Interviewer: The target is a probable signal peptide protein from Ralstonia: MKLYAFHRAGRIALIAGSLLAIGQSASSYAAASAPVVPEGYVYRDQLVANASAHCVSIDFKLLSGKTETRHFVDDSYVVLEAKNLGVHYKTANVTFYKSDTQCSGEVLKTKPDVDVSGRFIVFSTSDAS

The starting design is a 71-residue minibinder: MLEGLSEELKKKIKEKAEEKGMTKNEDQKAYLEDLLDKPYKNSIIKKFIDDKKAEGMSEDEAVDYLIEFMQ

Modelled complex:
């Protein structure tokens, strides 16, 4: 649904689209009514790039207390939208699997407390060794 | 798959990042240079740009979207 066009802001939109008018309402922040984000947590859109040669699984610790696991195959990127992932803690457990495409089966390495708070997160071969 | 960003596209990304204030200090400049110069990072960035262009963005729009994550 929304976007974002930061600074740009398209908007909400319902229909804005068509007729002239447009939207130029770039509000600087009209956005998102963000949830409350306690110290140590983050709520932001993130780009995750996996160049590690292994399938990577991140176990995000959500503010709700649940763990949300996301998988990233080798040689790929994923955009994690905050509205879909939710508020999560700044660190997470990360698992590298021997397989490059399946986050299942034999585990090569598990790292606790990896910093996953950045807006752009990159895994390289050195992270898996 | 080590084909990475062209020098023209790297220059475009750097220029737009400077316009957005992402190179105000040496640490920010180094982070950007590392993203654009290391082959494995560079190639995934090219893939991101190429995918967004295939989805209908112009190159400038795709670079602007990438830069939103670098801020």
């Amino acid at each position: 649904m929304k976007l974002y066009a930061f600074h740009r802001a398209g908007r909400i939109a319902l229909i804005a689209g068509s007729l002239l008018a447009i939207g130029q309402s770039a509000s600087s922040y009209a956005a998102a009514s963000a949830p409350v984000v306690p110290e140590g947590y983050v709520y932001r859109d993130q780009l995750v790039a996996n160049a590690s040669a292994h399938c990577v699984s991140i176990d995000f610790k959500l503010l709700s207390g649940k763990t949300e696991t996301r998988h990233f195959v080798d040689d790929s990127y994923v955009v994690l939208e905050a509205k879909n992932l939710g508020v999560h803690y700044k660190t997470a457990n990360v698992t590298f699997y021997k397989s490059d495409t399946q986050c299942s089966g034999e585990v090569l390495k598990t790292k606790p407390d990896v910093d996953v708070s950045g807006r752009f997160i990159v895994f390289s071969t050195s992270d898996a060794s | 798959m080590l084909e990475g960003l062209s020098e023209e596209l790297k220059k475009k990304i750097k220029e737009k990042a400077e316009e957005k204030g992402m190179t105000k200090n040496e640490d920010q400049k180094a982070y950007l240079e590392d993203l654009l110069d290391k082959p494995y990072k560079n190639s995934i960035i090219k893939k991101f740009i190429d995918d967004k262009k295939a989805e209908g963005m112009s190159e400038d729009e795709a670079v602007d979207y990438l830069i939103e994550f670098m801020q």

Where do they meet?

Designer: On a set of target strands bearing L47, Y77, V79, F120 and V122, bordered by loops carrying A51 and the acidic D74 and D75. The binder's helix 3 lies across this surface, while helices 2 and 4 both reach target F120. Every structure and binding outcome here is computed rather than measured. Each substitution is made in the best design so far, the incumbent, and judged against it.

Interviewer: Should the binder's F48L be considered a downgrade from the start?

Designer: Yes, a predicted downgrade. F48, in helix 3, rests against target L47 and Y77. Leucine reaches both, but the binder shifts, suggesting that the broad aromatic ring seats it better.

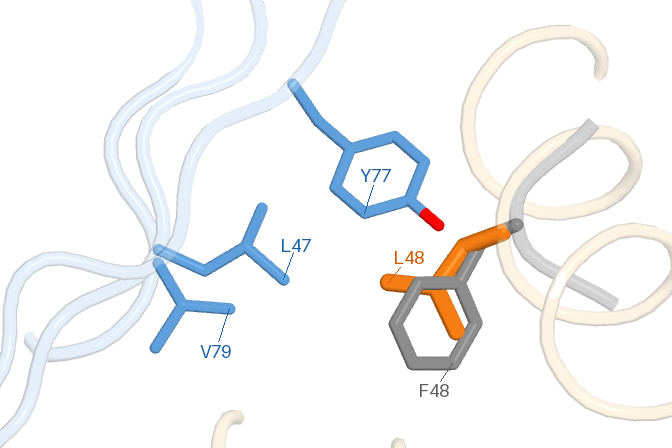
F48L beside target L47, Y77 and V79, with the old side chain gray, the new one orange and target residues blue. The close-ups each come from a single predicted structure, whose polar contacts are dashed; the discussion ignores those that don't recur across predictions.

Interviewer: Is I45Y worth pursuing for binding?

Designer: No, it is predicted to bind worse. I45, in helix 3, has no steady target partner. Tyrosine reaches target F120, but binder D51 stops packing against target Y77, so the added bulk may disturb the fit elsewhere.

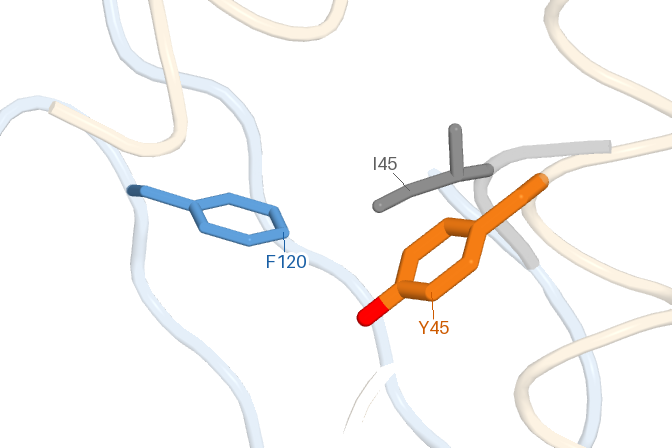
I45Y with target F120.

Interviewer: Does Y31R compromise binding?

Designer: No, it roughly matches the incumbent in the predictions, and is not kept. Y31, in helix 2, only grazes target F120, and arginine makes no lasting contact, so there seems little to lose.

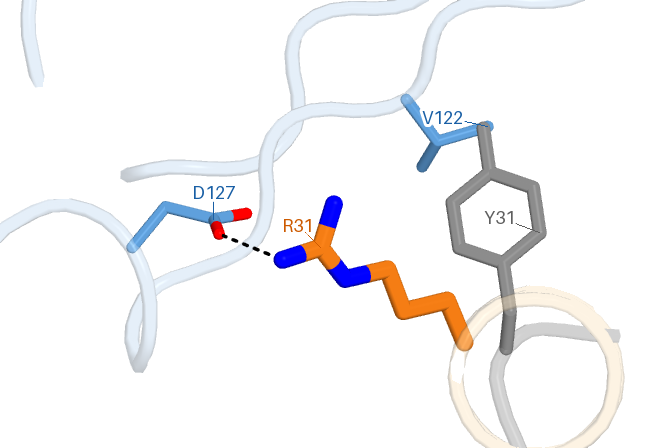
Y31R near target V122 and D127, with the old binder laid onto the new pose.

Interviewer: Should we count K52M as a downgrade?

Designer: No, a predicted upgrade, and it becomes the incumbent. Lysine and methionine at this helix 3 position both just brush target Y77. A charge is removed and the binder shifts, but the contacts don't explain the gain.

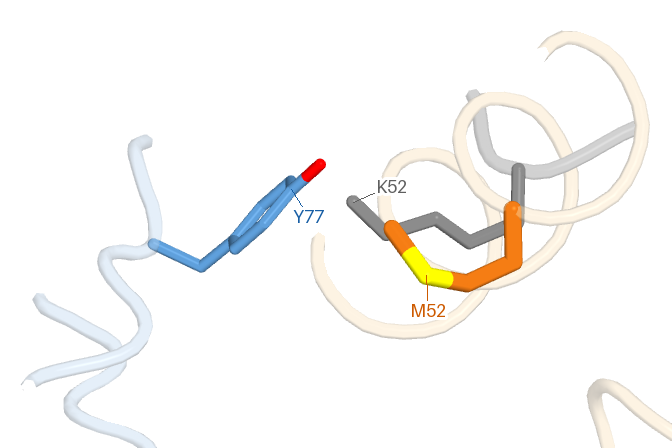
K52M with target Y77.

Interviewer: With M52 in place, is F69V worth pursuing?

Designer: No, it is expected to bind far worse. F69, in helix 4, spreads over target D45, Q46, L47 and V79. With valine, the binder cannot be placed reliably, probably because so short a side chain cannot span that patch.

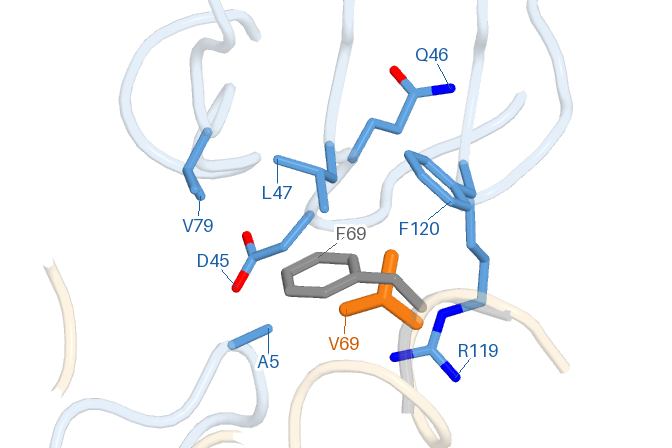
F69V laid onto the earlier design's pose, near target D45, Q46, L47 and V79.

Interviewer: Does F48I compromise binding relative to the incumbent?

Designer: Yes, severely, by prediction. Isoleucine still meets target L47 and Y77, but the binder moves and its I44 leaves target Y77. Binder Y31 gains a hydrogen bond to the backbone of target F120, and binder Y65 meets target I15, yet these apparently cannot make up for the ring.

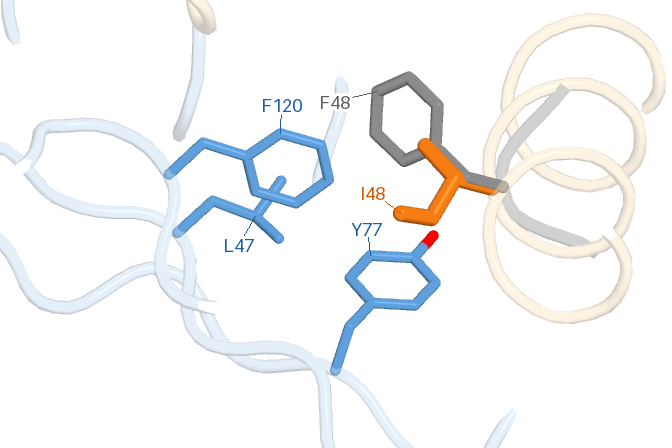
F48I near target L47, Y77 and F120, with the old binder laid onto the new pose.

Interviewer: Would K47Y be a downgrade?

Designer: Yes, a large predicted one. K47, in helix 3, forms a salt bridge with target D75, hydrogen-bonds to its backbone and leans on target Y77. The tyrosine design finds no dependable docking position. Losing the positive charge beside that aspartate is a plausible cause.

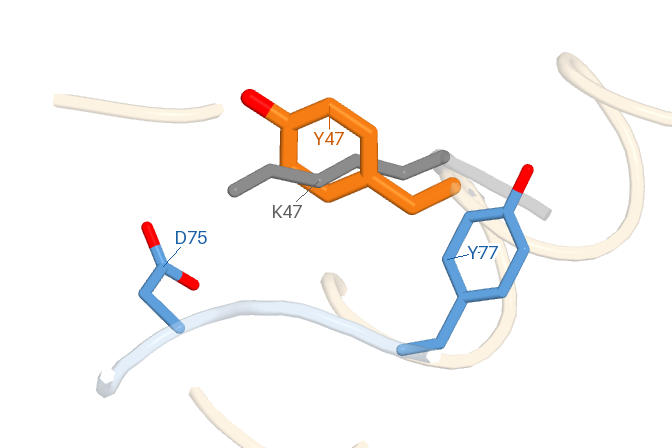
K47Y laid onto the earlier design's pose, near target D75 and Y77.

Interviewer: Is I44Y worth taking further?

Designer: No, its modelled binding is far worse. I44, in helix 3, nestles among target A51, D75 and Y77. With tyrosine the binder's placement becomes uncertain, which suggests the space is too tight for a large ring.

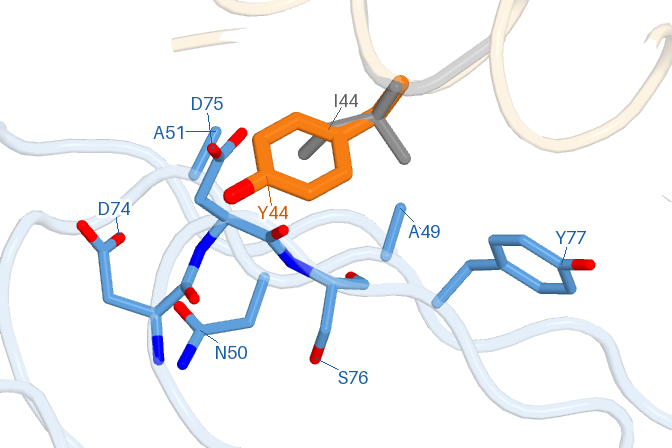
I44Y laid onto the earlier design's pose, near target A51, D75 and Y77.

Interviewer: Does Y31F compromise binding?

Designer: No, it is a predicted improvement and joins K52M in the incumbent. Tyrosine only skims target F120 and V122, whereas phenylalanine packs against both, and binder L66 and F69 now reach F120 too. Dropping the polar hydroxyl probably lets these nonpolar side chains close together.

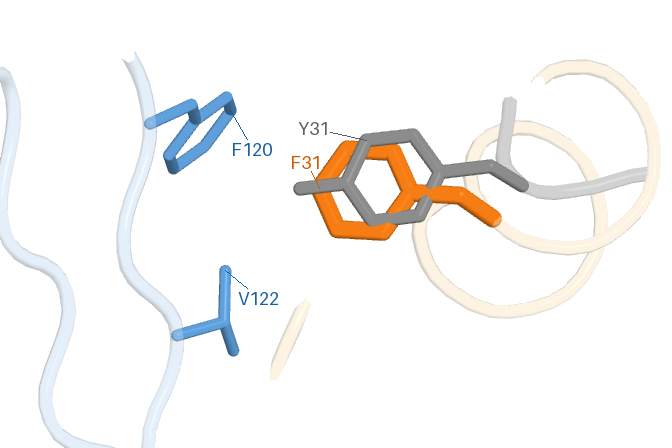
Y31F with target F120 and V122.

Interviewer: On this incumbent, should F48L be considered a downgrade?

Designer: Yes, and here the predicted loss is large. Phenylalanine sits against target L47 and Y77, while the leucine design has no trustworthy bound arrangement. The gains elsewhere do not seem to make this ring dispensable.

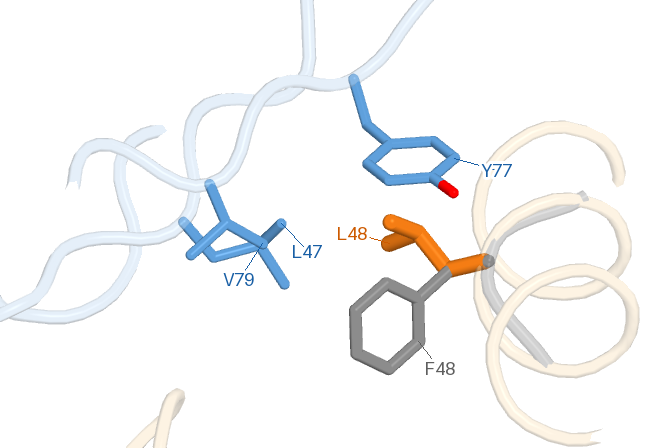
F48L laid onto the earlier design's pose, near target L47, Y77 and V79.

Interviewer: Is E61M worth pursuing?

Designer: Not for binding, which is predicted to be about the same, so E61 stays. Neither side chain at this helix 4 position holds a target contact, so methionine presumably has nothing to pack against.

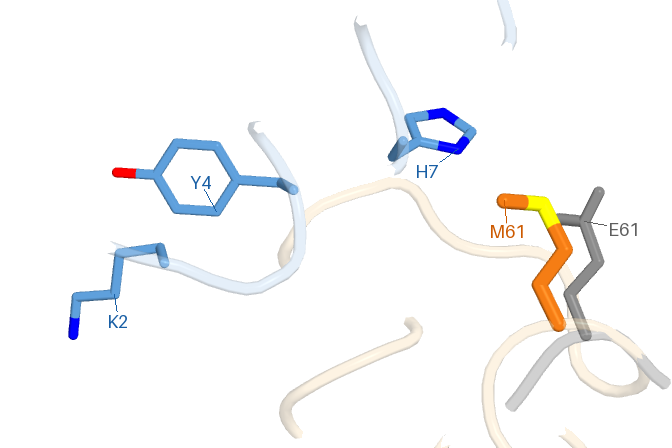
E61M with target K2, Y4 and H7.

Interviewer: Does S43Y compromise binding?

Designer: Yes, heavily, in the predictions. Serine and tyrosine at this helix 3 position both make only glancing contact with target D75. The contacts leave the loss unexplained.

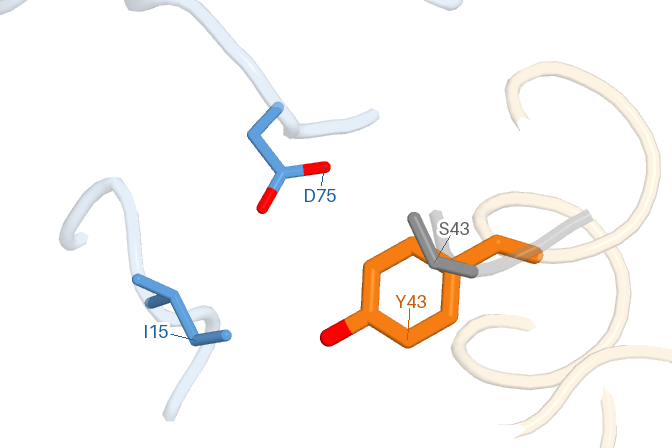
S43Y with target I15 and D75.

Interviewer: Is K41S a step down from the incumbent?

Designer: Yes, a big predicted step down. K41, in helix 3, lies against target V122. Serine loses that contact, merely brushes target A51, and the binder shifts. Lysine's long hydrocarbon stem probably supplies packing that serine is too short to offer.

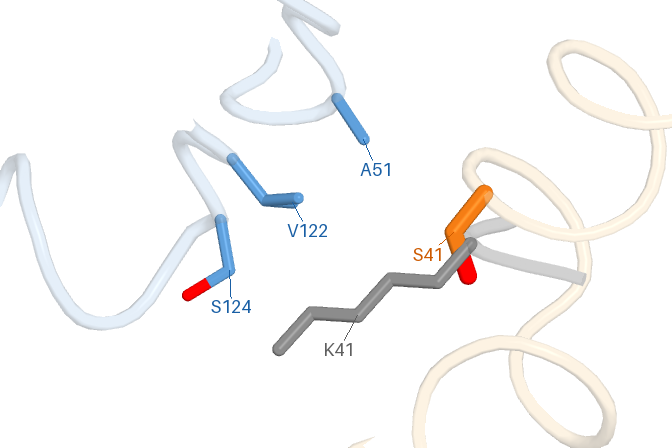
K41S with target A51, V122 and S124.

Interviewer: Is Y40R worth pursuing for binding?

Designer: Yes, it is predicted to bind better, and is carried forward with K52M and Y31F. Y40, in helix 3, rests on target A51. Arginine keeps that contact, hydrogen-bonds to the A51 backbone, reaches target A53 and forms a salt bridge with target D74. Binder K41 also gains a hydrogen bond to target S124, though binder I45 loses a contact with target F120. A long, positive side chain appears to suit these loops, with their acidic group and accessible backbone.

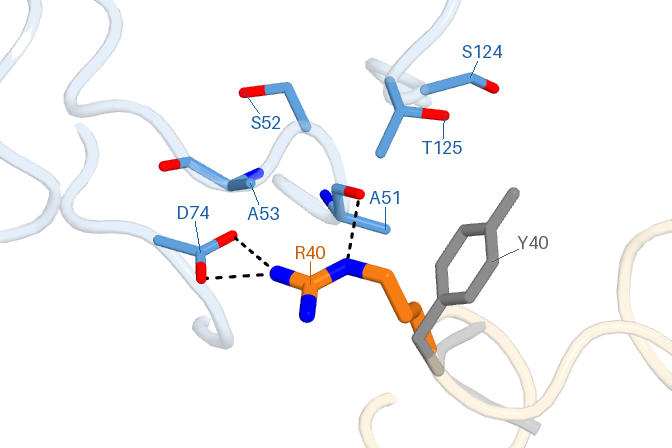
Y40R with target A51, A53, D74 and S124.

Interviewer: Does R40G compromise binding?

Designer: Yes, computed binding is worse. Glycine gives up the salt bridge and hydrogen bond, and scarcely reaches target A51 and D75. Binder I44 picks up target S76 and binder I45 regains target F120, apparently too little to compensate.

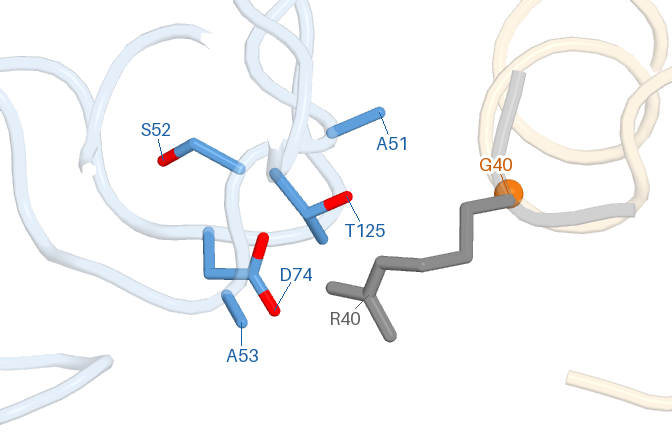
R40G with target A51, A53 and D74.

Interviewer: Should L66P be considered a downgrade?

Designer: Yes, a steep predicted one. L66, in helix 4, presses against target F120, which proline hardly reaches. Binder F69 also loses target R119, while binder I44 gains target A49. Proline cannot donate a helical backbone hydrogen bond, so it may distort the helix as well as remove packing.

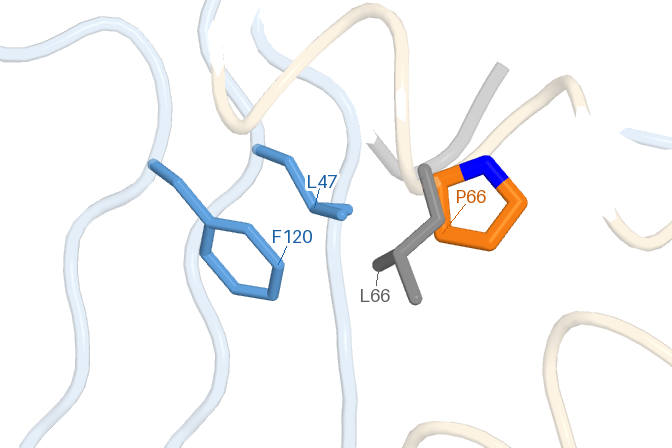
L66P with target L47 and F120.

Interviewer: Is F48G worth following up?

Designer: No, it is expected to bind far worse. Glycine removes the whole side chain that covers target L47 and Y77, and no reliable complex emerges. Its flexibility may also loosen helix 3.

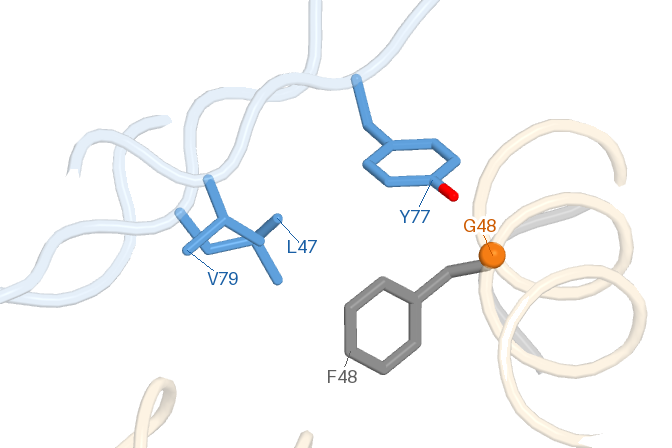
F48G laid onto the earlier design's pose, near target L47, Y77 and V79.

Interviewer: Does Y65G compromise binding?

Designer: No, it is predicted to be about level, so the incumbent stands. Y65, in helix 4, only grazes target V79, and glycine only grazes target F6. Binder I45 and M57 gain target F120 and F6 respectively, while binder K41 loses its hydrogen bond to target S124 and binder F69 loses target R119. These changes may be minor, or may cancel.

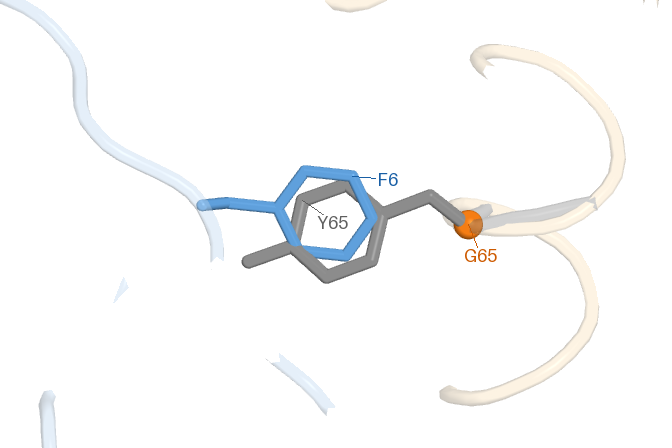
Y65G near target F6, with the old binder laid onto the new pose.

Interviewer: With F31 and R40 in the binder, is I44Y a downgrade?

Designer: Yes, a large predicted downgrade. This design does dock, but tyrosine lies on target A49 and F120 instead of isoleucine's partners A51, D75 and Y77. Binder F69 gains target V79, but binder F31, R40 and K41 lose their respective contacts with target V122, A53 and S124. The ring seems not to fit isoleucine's niche, and to unsettle its neighbours.

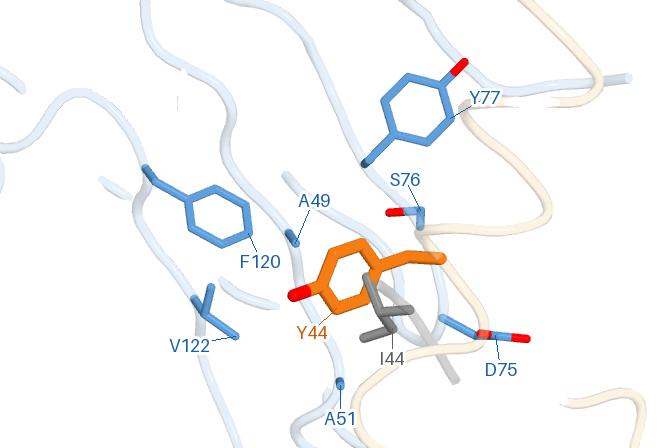
I44Y with target A49, A51, D75, Y77 and F120.

Interviewer: Which design comes out best overall?

Designer: The one combining Y31F, Y40R and K52M. It is predicted to bind far better than the start, with a confidently modelled interface. Its sequence is: MLEGLSEELKKKIKEKAEEKGMTKNEDQKAFLEDLLDKPRKNSIIKKFIDDMKAEGMSEDEAVDYLIEFMQ

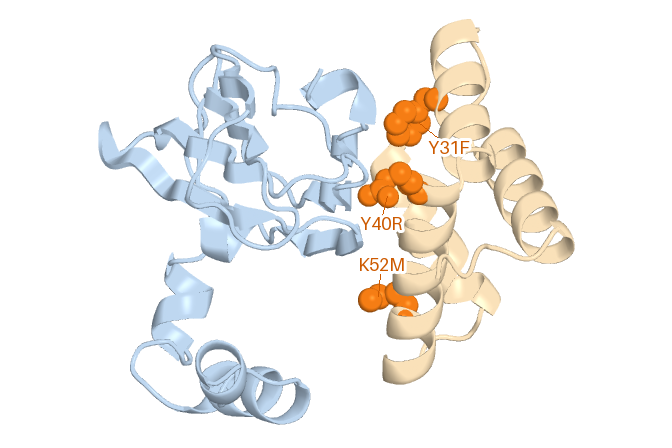
The whole final complex, with the target pale blue, the binder pale orange and side chains that differ from the start as orange spheres.

Interviewer: What does this target want from a binder?

Designer: The predictions favor closely fitted nonpolar side chains over the strands. That means phenylalanine at binder position 48 against target L47 and Y77, and compact isoleucine at 44 between target A51 and Y77. Around target F120, they favor phenylalanine at binder positions 31 and 69 and leucine at 66. Binder L35 and M70 also touch F120, and binder D51 hydrogen-bonds to target Y77, but those positions are untested.

At the edges, the predictions favor long, positive binder side chains: R40 by target D74, K47 by target D75, and K41 along target V122. Methionine is preferred to lysine at binder position 52, for unclear reasons.

They argue against replacing the binder's F48 with leucine, isoleucine or glycine, cutting back positions 40, 41 or 69 to small residues, putting tyrosine at 43, 44, 45 or 47, and placing proline at 66. Binder positions 61 and 65 each tolerate the one substitution tried, so they look like the safer places to vary.